A tryptophan flanked by leucines and alanines marks the largely helical binding site on the target, a bacterial HD domain-containing protein. A 63-residue minibinder meets this surface with two helices. All structures and outcomes described here are model predictions, untested by experiment.

Target sequence: MAWTGIHGVGHWARVLDAGLRVASVTGADPEVVSLFALFHDACRVNDGHDPRHGARGAELAAALLGPRFDGRPDLLRTLVRACACHTDGCRDQDATVGTCWDADRLDLLRVGIRPSPHKLCTDAARDPAVLAWANDRARRGHLPAFARASWLLNDLRGVD

Starting binder: MSKEQEVAEKIVDYLLRAYRSGAEDRDERLEEAMVLFYEFVQNRDSPSLEELADRIDEALRKL

Folding the sequences together gives this model.
């Protein structure tokens, strides 16, 4: 799977950026939101039909991060649920799970699907300004500043 | 703790500390964490984990 593709680092970076923006309003746990951005698609094996990648990402997160969540099992369960179920089209009233899923869904226009406000979990993500901002970034394939590293530039070398 | 868990924990720690830092170079550090995580996922079961661990240790030392 290409790291510059529709499920690559650019997508992860936009999910992180959007997730933290939405979390600032919803009060979602920024650690879980950040880890969701890393793990939700980490175990994809293709850009197409891969119905179990959320479950595999959740299993990887649980396998690798157990010690980090010692004494905070609720947060690990939240991360696992956010990753495992992120493609099911569901909504969740939990502020952190809802923020995670909205962060991912706000990037749908990268694949030609305009996010439907009624399928978003949080009022923060349904804000027309947030939707417009996220849709513009997804449409243009925007890379937040922190994702435009020399590593990406080395792979895009040949543009002048 | 396995080598995979050690490396993953270091990347996560770096990401979260970079996020909390509030420094002007926060975005560059978040990017580095993201790149390290991508490389980790591609090389989970290979000798390159030691190289990744060394790179992460260097990044953490600079925080």
């Amino acid at each position: 799977m290409a790291w510059t593709g529709i499920h690559g680092v650019g997508h992860w970076a936009r999910v992180l950026d959007a997730g933290l923006r939405v979390a600032s309003v919803t009060g979602a746990d920024p650690e879980v939101v950040s880890l969701f951005a890393l793990f939700h698609d980490a175990c994809r094996v293709n850009d197409g039909h891969d119905p179990r990648h959320g479950a595999r990402g959740a299993e990887l997160a649980a396998a690798l991060l157990g010690p980090r969540f010692d004494g905070r099992p609720d947060l690990l369960r939240t991360l696992v649920r956010a990753c495992a179920c992120h493609t099911d089209g569901c909504r969740d009233q939990d502020a952190t799970v809802g923020t995670c899923w909205d962060a991912d869904r706000l990037d749908l226009l990268r694949v030609g699907i305009r996010p439907s406000p009624h399928k978003l979990c949080t009022d923060a993500a349904r804000d027309p300004a947030v939707l417009a901002w996220a849709n513009d970034r997804a449409r243009r394939g925007h890379l937040p500043a922190f994702a435009r590293a020399s590593w990406l530039l080395n792979d895009l070398r040949g543009v002048d | 703790m396995s080598k995979e868990q050690e490396v993953a924990e270091k990347i996560v720690d770096y990401l979260l500390r970079a996020y909390r830092s509030g420094a002007e170079d926060r975005d560059e550090r978040l990017e580095e964490a993201m790149v390290l995580f991508y490389e980790f996922v591609q090389n989970r079961d290979s000798p390159s984990l030691e190289e990744l661990a060394d790179r992460i240790d260097e990044a953490l030392r600079k925080l």

Round 1 introduces L16F and V41P. In simulations of the complex, this variant is predicted to bind far less favorably than the starting design. Binder Leu16 originally rests against target Glu31, and Val41 against target Ala42, but the variant has no reliable placement. Proline may disrupt the second helix, although its effect cannot be separated from that of L16F.

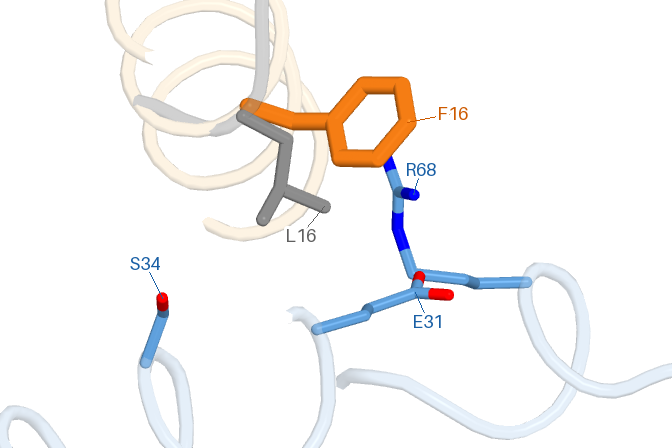
L16F overlaid on the earlier pose, with the old side chain gray, the new one orange, and target Glu31, Ser34 and Arg68 blue. Only one of the repeated predictions is pictured each time, with dashes for its possible hydrogen bonds; only those that persist from model to model count as bonds in the text.

The round 2 variant, with L16H and F37K, is expected to bind far less tightly than the running best. Binder Phe37 normally sits among target Trp12, Leu38, Phe39 and Ala42. No dependable complex emerges, plausibly because lysine brings charge into this nonpolar pocket, though L16H may contribute.

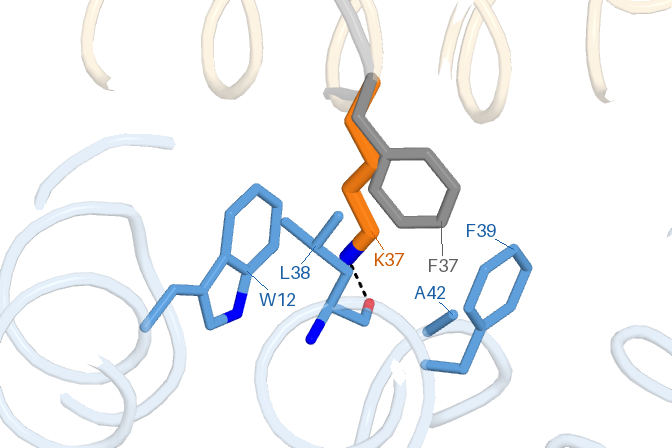
F37K with target Trp12, Leu38, Phe39 and Ala42.

In round 3 the binder carries E31F and M34L, and is predicted to outperform the running best. On the second helix, position 31 trades a backbone hydrogen bond with target Phe146 for packing against Val9, Ala13 and Leu153, a patch likely better suited to a ring than a carboxylate. Binder Leu34 retains target Trp12 and Ala13 and adds Leu16. Both substitutions are carried forward.

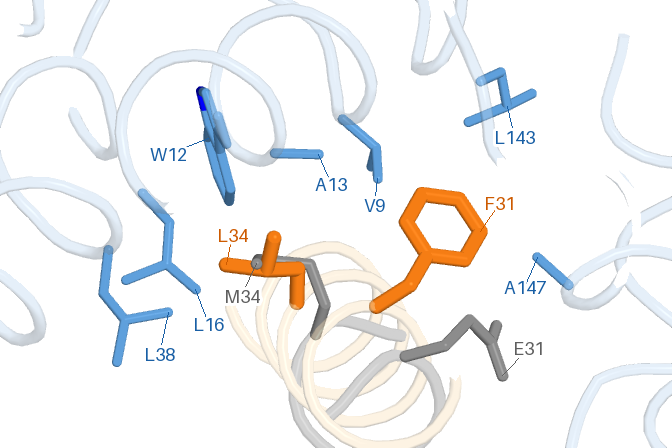
E31F and M34L with target Val9, Trp12, Ala13, Leu16 and Ala147.

Round 4, L34F with R44D, is one to drop: predicted binding is worse. Binder Phe34 additionally reaches target Val9 and Leu38, while Asp44 loses arginine's glancing contact with target Leu60. Crowding or the charge reversal could be responsible; the broader packing does not explain the decline.

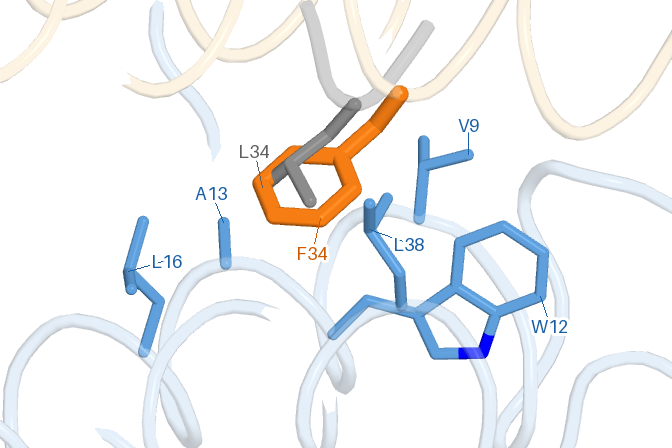
L34F with target Val9, Trp12, Ala13, Leu16 and Leu38.

As for L34M in round 5, it leaves predicted affinity about as is, and leucine stays. Methionine keeps target Trp12 and Leu16 and exchanges Ala13 for Leu38. Because this variant differs from the start only by E31F, it points to binder Phe31 as the source of the earlier gain.

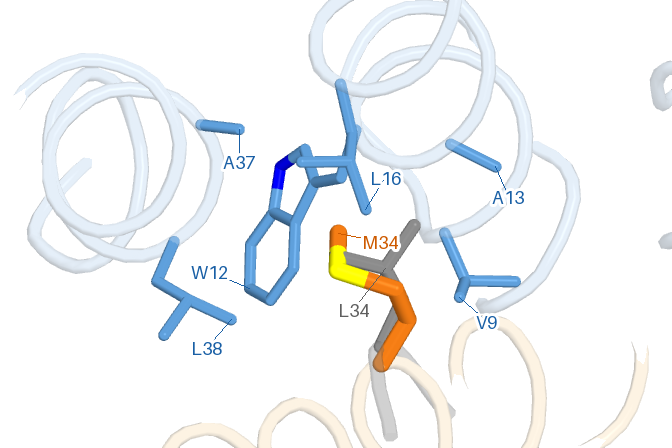
L34M with target Trp12, Ala13, Leu16 and Leu38.

Round 6 combines L34N and L36Y, and the variant is predicted to bind more favorably than the running best. Binder Asn34 holds target Trp12 and Ala13 but loses Leu16, and position 36 has no stable contact before or after. Elsewhere, binder Leu15 picks up target Leu16, and binder Val41 shifts from target Ala42 to Trp12. The substituted residues' own contacts do not explain the gain. Both substitutions are kept.

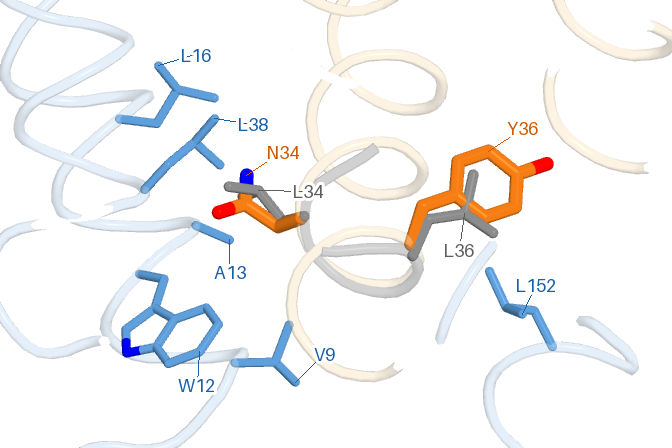
L34N and L36Y with target Trp12, Ala13, Leu16 and Leu152.

With N34H and Y38W, the round 7 variant is expected to bind far less tightly than the running best. Binder Trp38 still lies against target Trp3, Val9 and Trp12, but lacks tyrosine's hydrogen bonds to the backbone of Met1 and Trp3. Binder His34 leaves target Ala13 for Leu16 and Leu38. Two enlarged side chains a turn apart may crowd target Trp12.

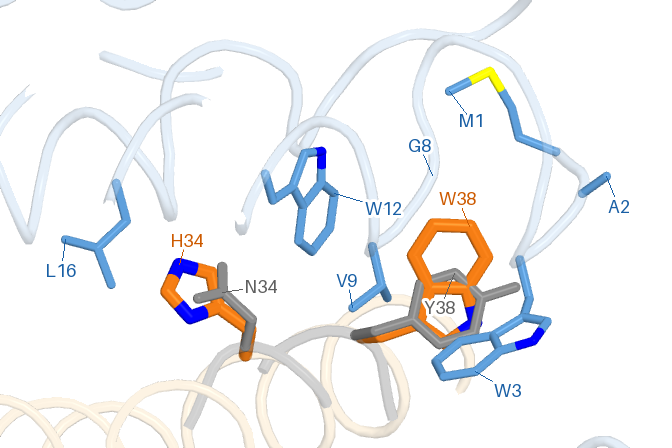
Y38W and N34H with target Met1, Trp3, Val9, Trp12 and Leu16.

Round 8 presents the binder with V41L alone, which outperforms the running best in modelled binding. Valine touches only target Trp12, whereas leucine spans Trp12 and Ala42. The longer aliphatic side chain probably fills the space between them better, and it is retained.

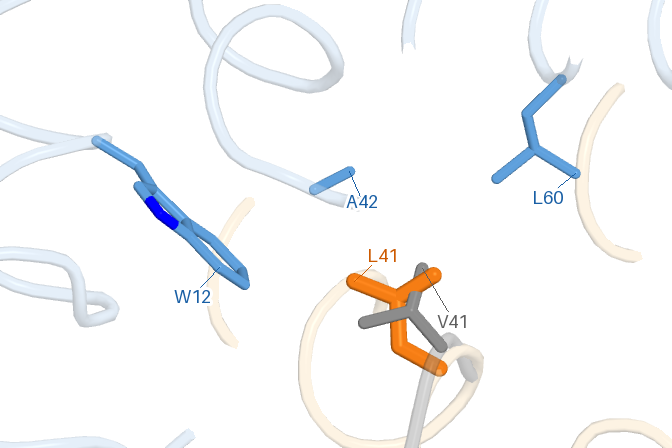
V41L with target Trp12, Ala42 and Leu60.

The E4R and F31E variant of round 9 is dropped, with far worse predicted binding and no credible docked arrangement. Binder Glu4 only grazes target Leu64, while Phe31 engages target Val9, Ala13, Leu143, Pro144, Phe146 and Ala147. Replacing that ring with a charge is the likelier cause.

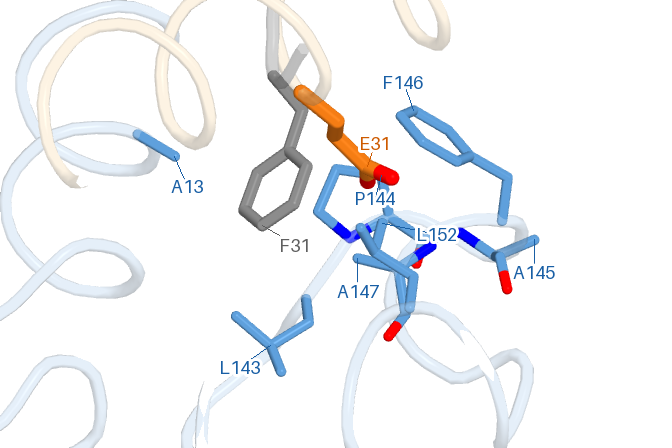
F31E overlaid on the earlier pose, with target Ala13, Leu143, Phe146 and Ala147.

Regarding F37S in round 10, it greatly weakens predicted affinity. Without the ring that contacts target Trp12, Leu38, Phe39 and Ala42, the binder cannot be placed with confidence. This single substitution isolates the importance of position 37, where serine is presumably too small and polar.

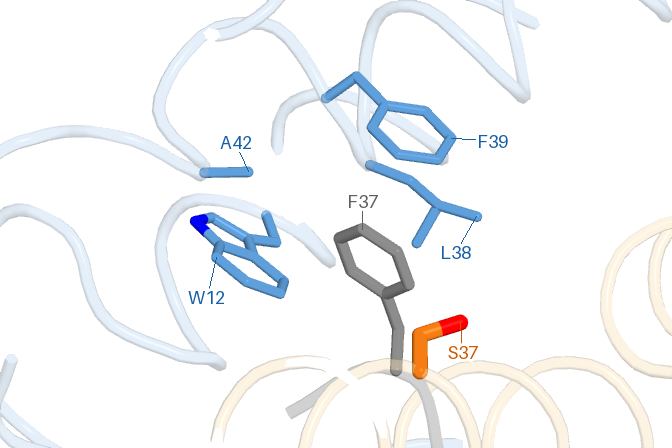
F37S with target Trp12, Leu38, Phe39 and Ala42.

Round 11 pairs E9D with F31H; computed binding is far less favorable than for the running best. The binding mode becomes uncertain. Aspartate may be too short to preserve binder Glu9's salt bridge to target Arg68, and histidine may be too polar for the patch around target Ala13 and Phe146.

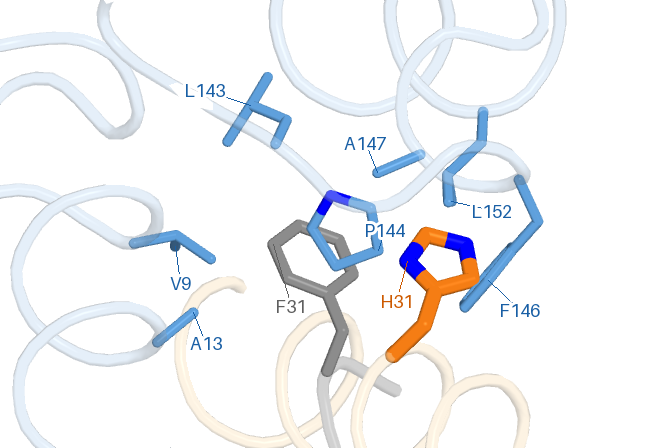
F31H overlaid on the earlier pose, with target Val9, Ala13, Leu143 and Phe146.

The V12N variant of round 12 is expected to bind far less tightly than the running best. On the binder's first helix, Val12 nestles against target Leu35, Leu65 and Arg68. Asparagine gains a hydrogen bond to target Glu31 but loses Leu65, and the bond apparently does not repay placing an amide among leucines.

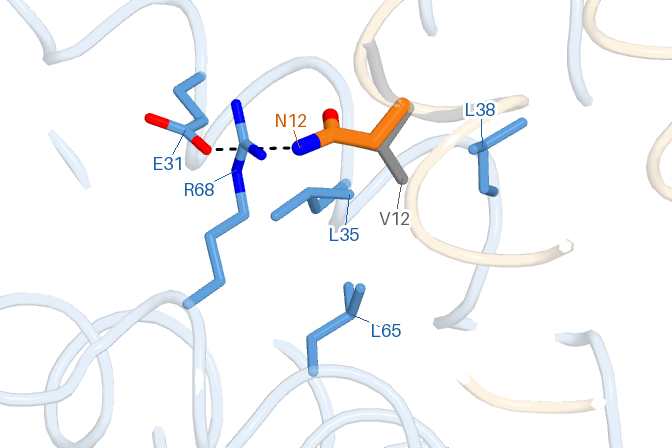
V12N with target Glu31, Leu35, Leu65 and Arg68.

In round 13 the binder carries E9H and E39Y, and roughly matches the running best in predicted binding. Binder His9 gives up the salt bridge to target Arg68 and touches Pro67. Position 39, previously unengaged, now hydrogen bonds to target Asp155 and the Leu152 backbone. Gains and losses may cancel, and neither substitution is kept.

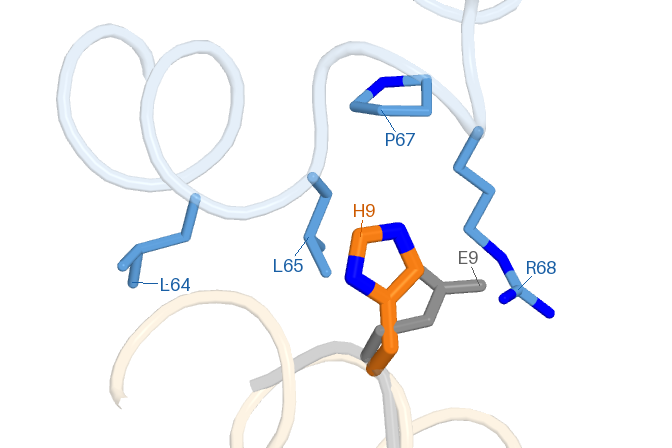
E9H with target Leu64, Leu65, Pro67 and Arg68.

Round 14, N34L with Y38H, is a keeper, with better predicted binding. Binder Leu34 regains target Leu16, while His38 lies against target Trp3, Val9 and Trp12 as tyrosine did. Restoring a nonpolar side chain at position 34 plausibly helps, but neither substitution is tested alone.

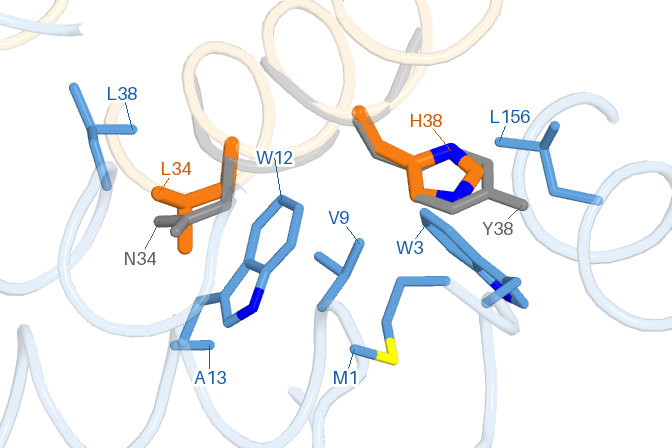
Y38H and N34L with target Trp3, Val9, Trp12 and Ala13.

As for V12F and R20K in round 15, together they sharply weaken predicted affinity and leave no trustworthy complex. Binder Arg20 only brushes target Glu31, and lysine preserves its charge. More probably, phenylalanine overfills the space valine occupies between target Leu35, Leu65 and Arg68.

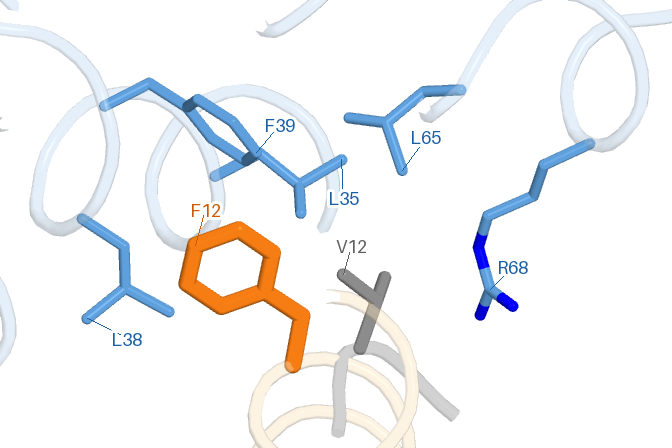
V12F with target Leu35, Leu38, Phe39, Leu65 and Arg68.

Round 16 introduces E4G and L41K, and the variant is predicted to bind far less favorably than the running best. Binder Lys41 keeps target Trp12 and Ala42 and adds a hydrogen bond to the Ala42 backbone, while position 4 remains marginal. These contacts do not explain the loss; partly burying a charge, or loosening the first helix with glycine, might.

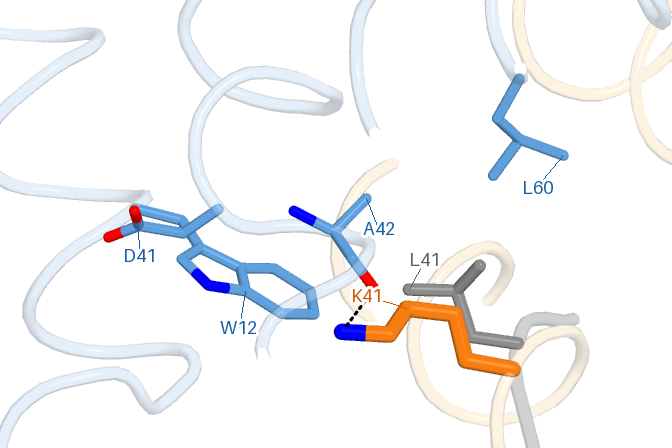
L41K with target Trp12, Asp41, Ala42 and Leu60.

The best design overall comes from round 14 and carries E31F, M34L, L36Y, Y38H and V41L. It is predicted to bind far better than the start, with a confidently modelled interface.

Final binder: MSKEQEVAEKIVDYLLRAYRSGAEDRDERLFEALVYFHEFLQNRDSPSLEELADRIDEALRKL

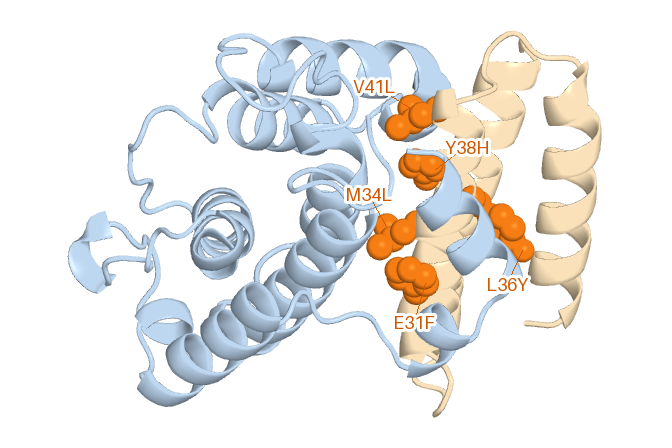
The final complex, with the target pale blue, the binder pale orange and side chains that differ from the start as orange spheres.

For this target, the predictions favor a mostly nonpolar face on the binder's second helix: Phe31 against target Val9, Ala13 and Phe146, Phe37 in the pocket beside target Trp12, and Leu41 bridging target Trp12 and Ala42. Binder position 34 is more tolerant, accepting leucine or methionine and, alongside L36Y, asparagine, while position 38 accommodates histidine or tyrosine. On the first helix, they favor a compact nonpolar residue such as valine at position 12, with binder Glu9 supplying a salt bridge to target Arg68 that may be replaceable. They disfavor polar or charged residues at binder positions 12, 31 and 37. Paired substitutions also suggest avoiding a large ring at 12 or 34, tryptophan at 38, and proline or lysine at 41.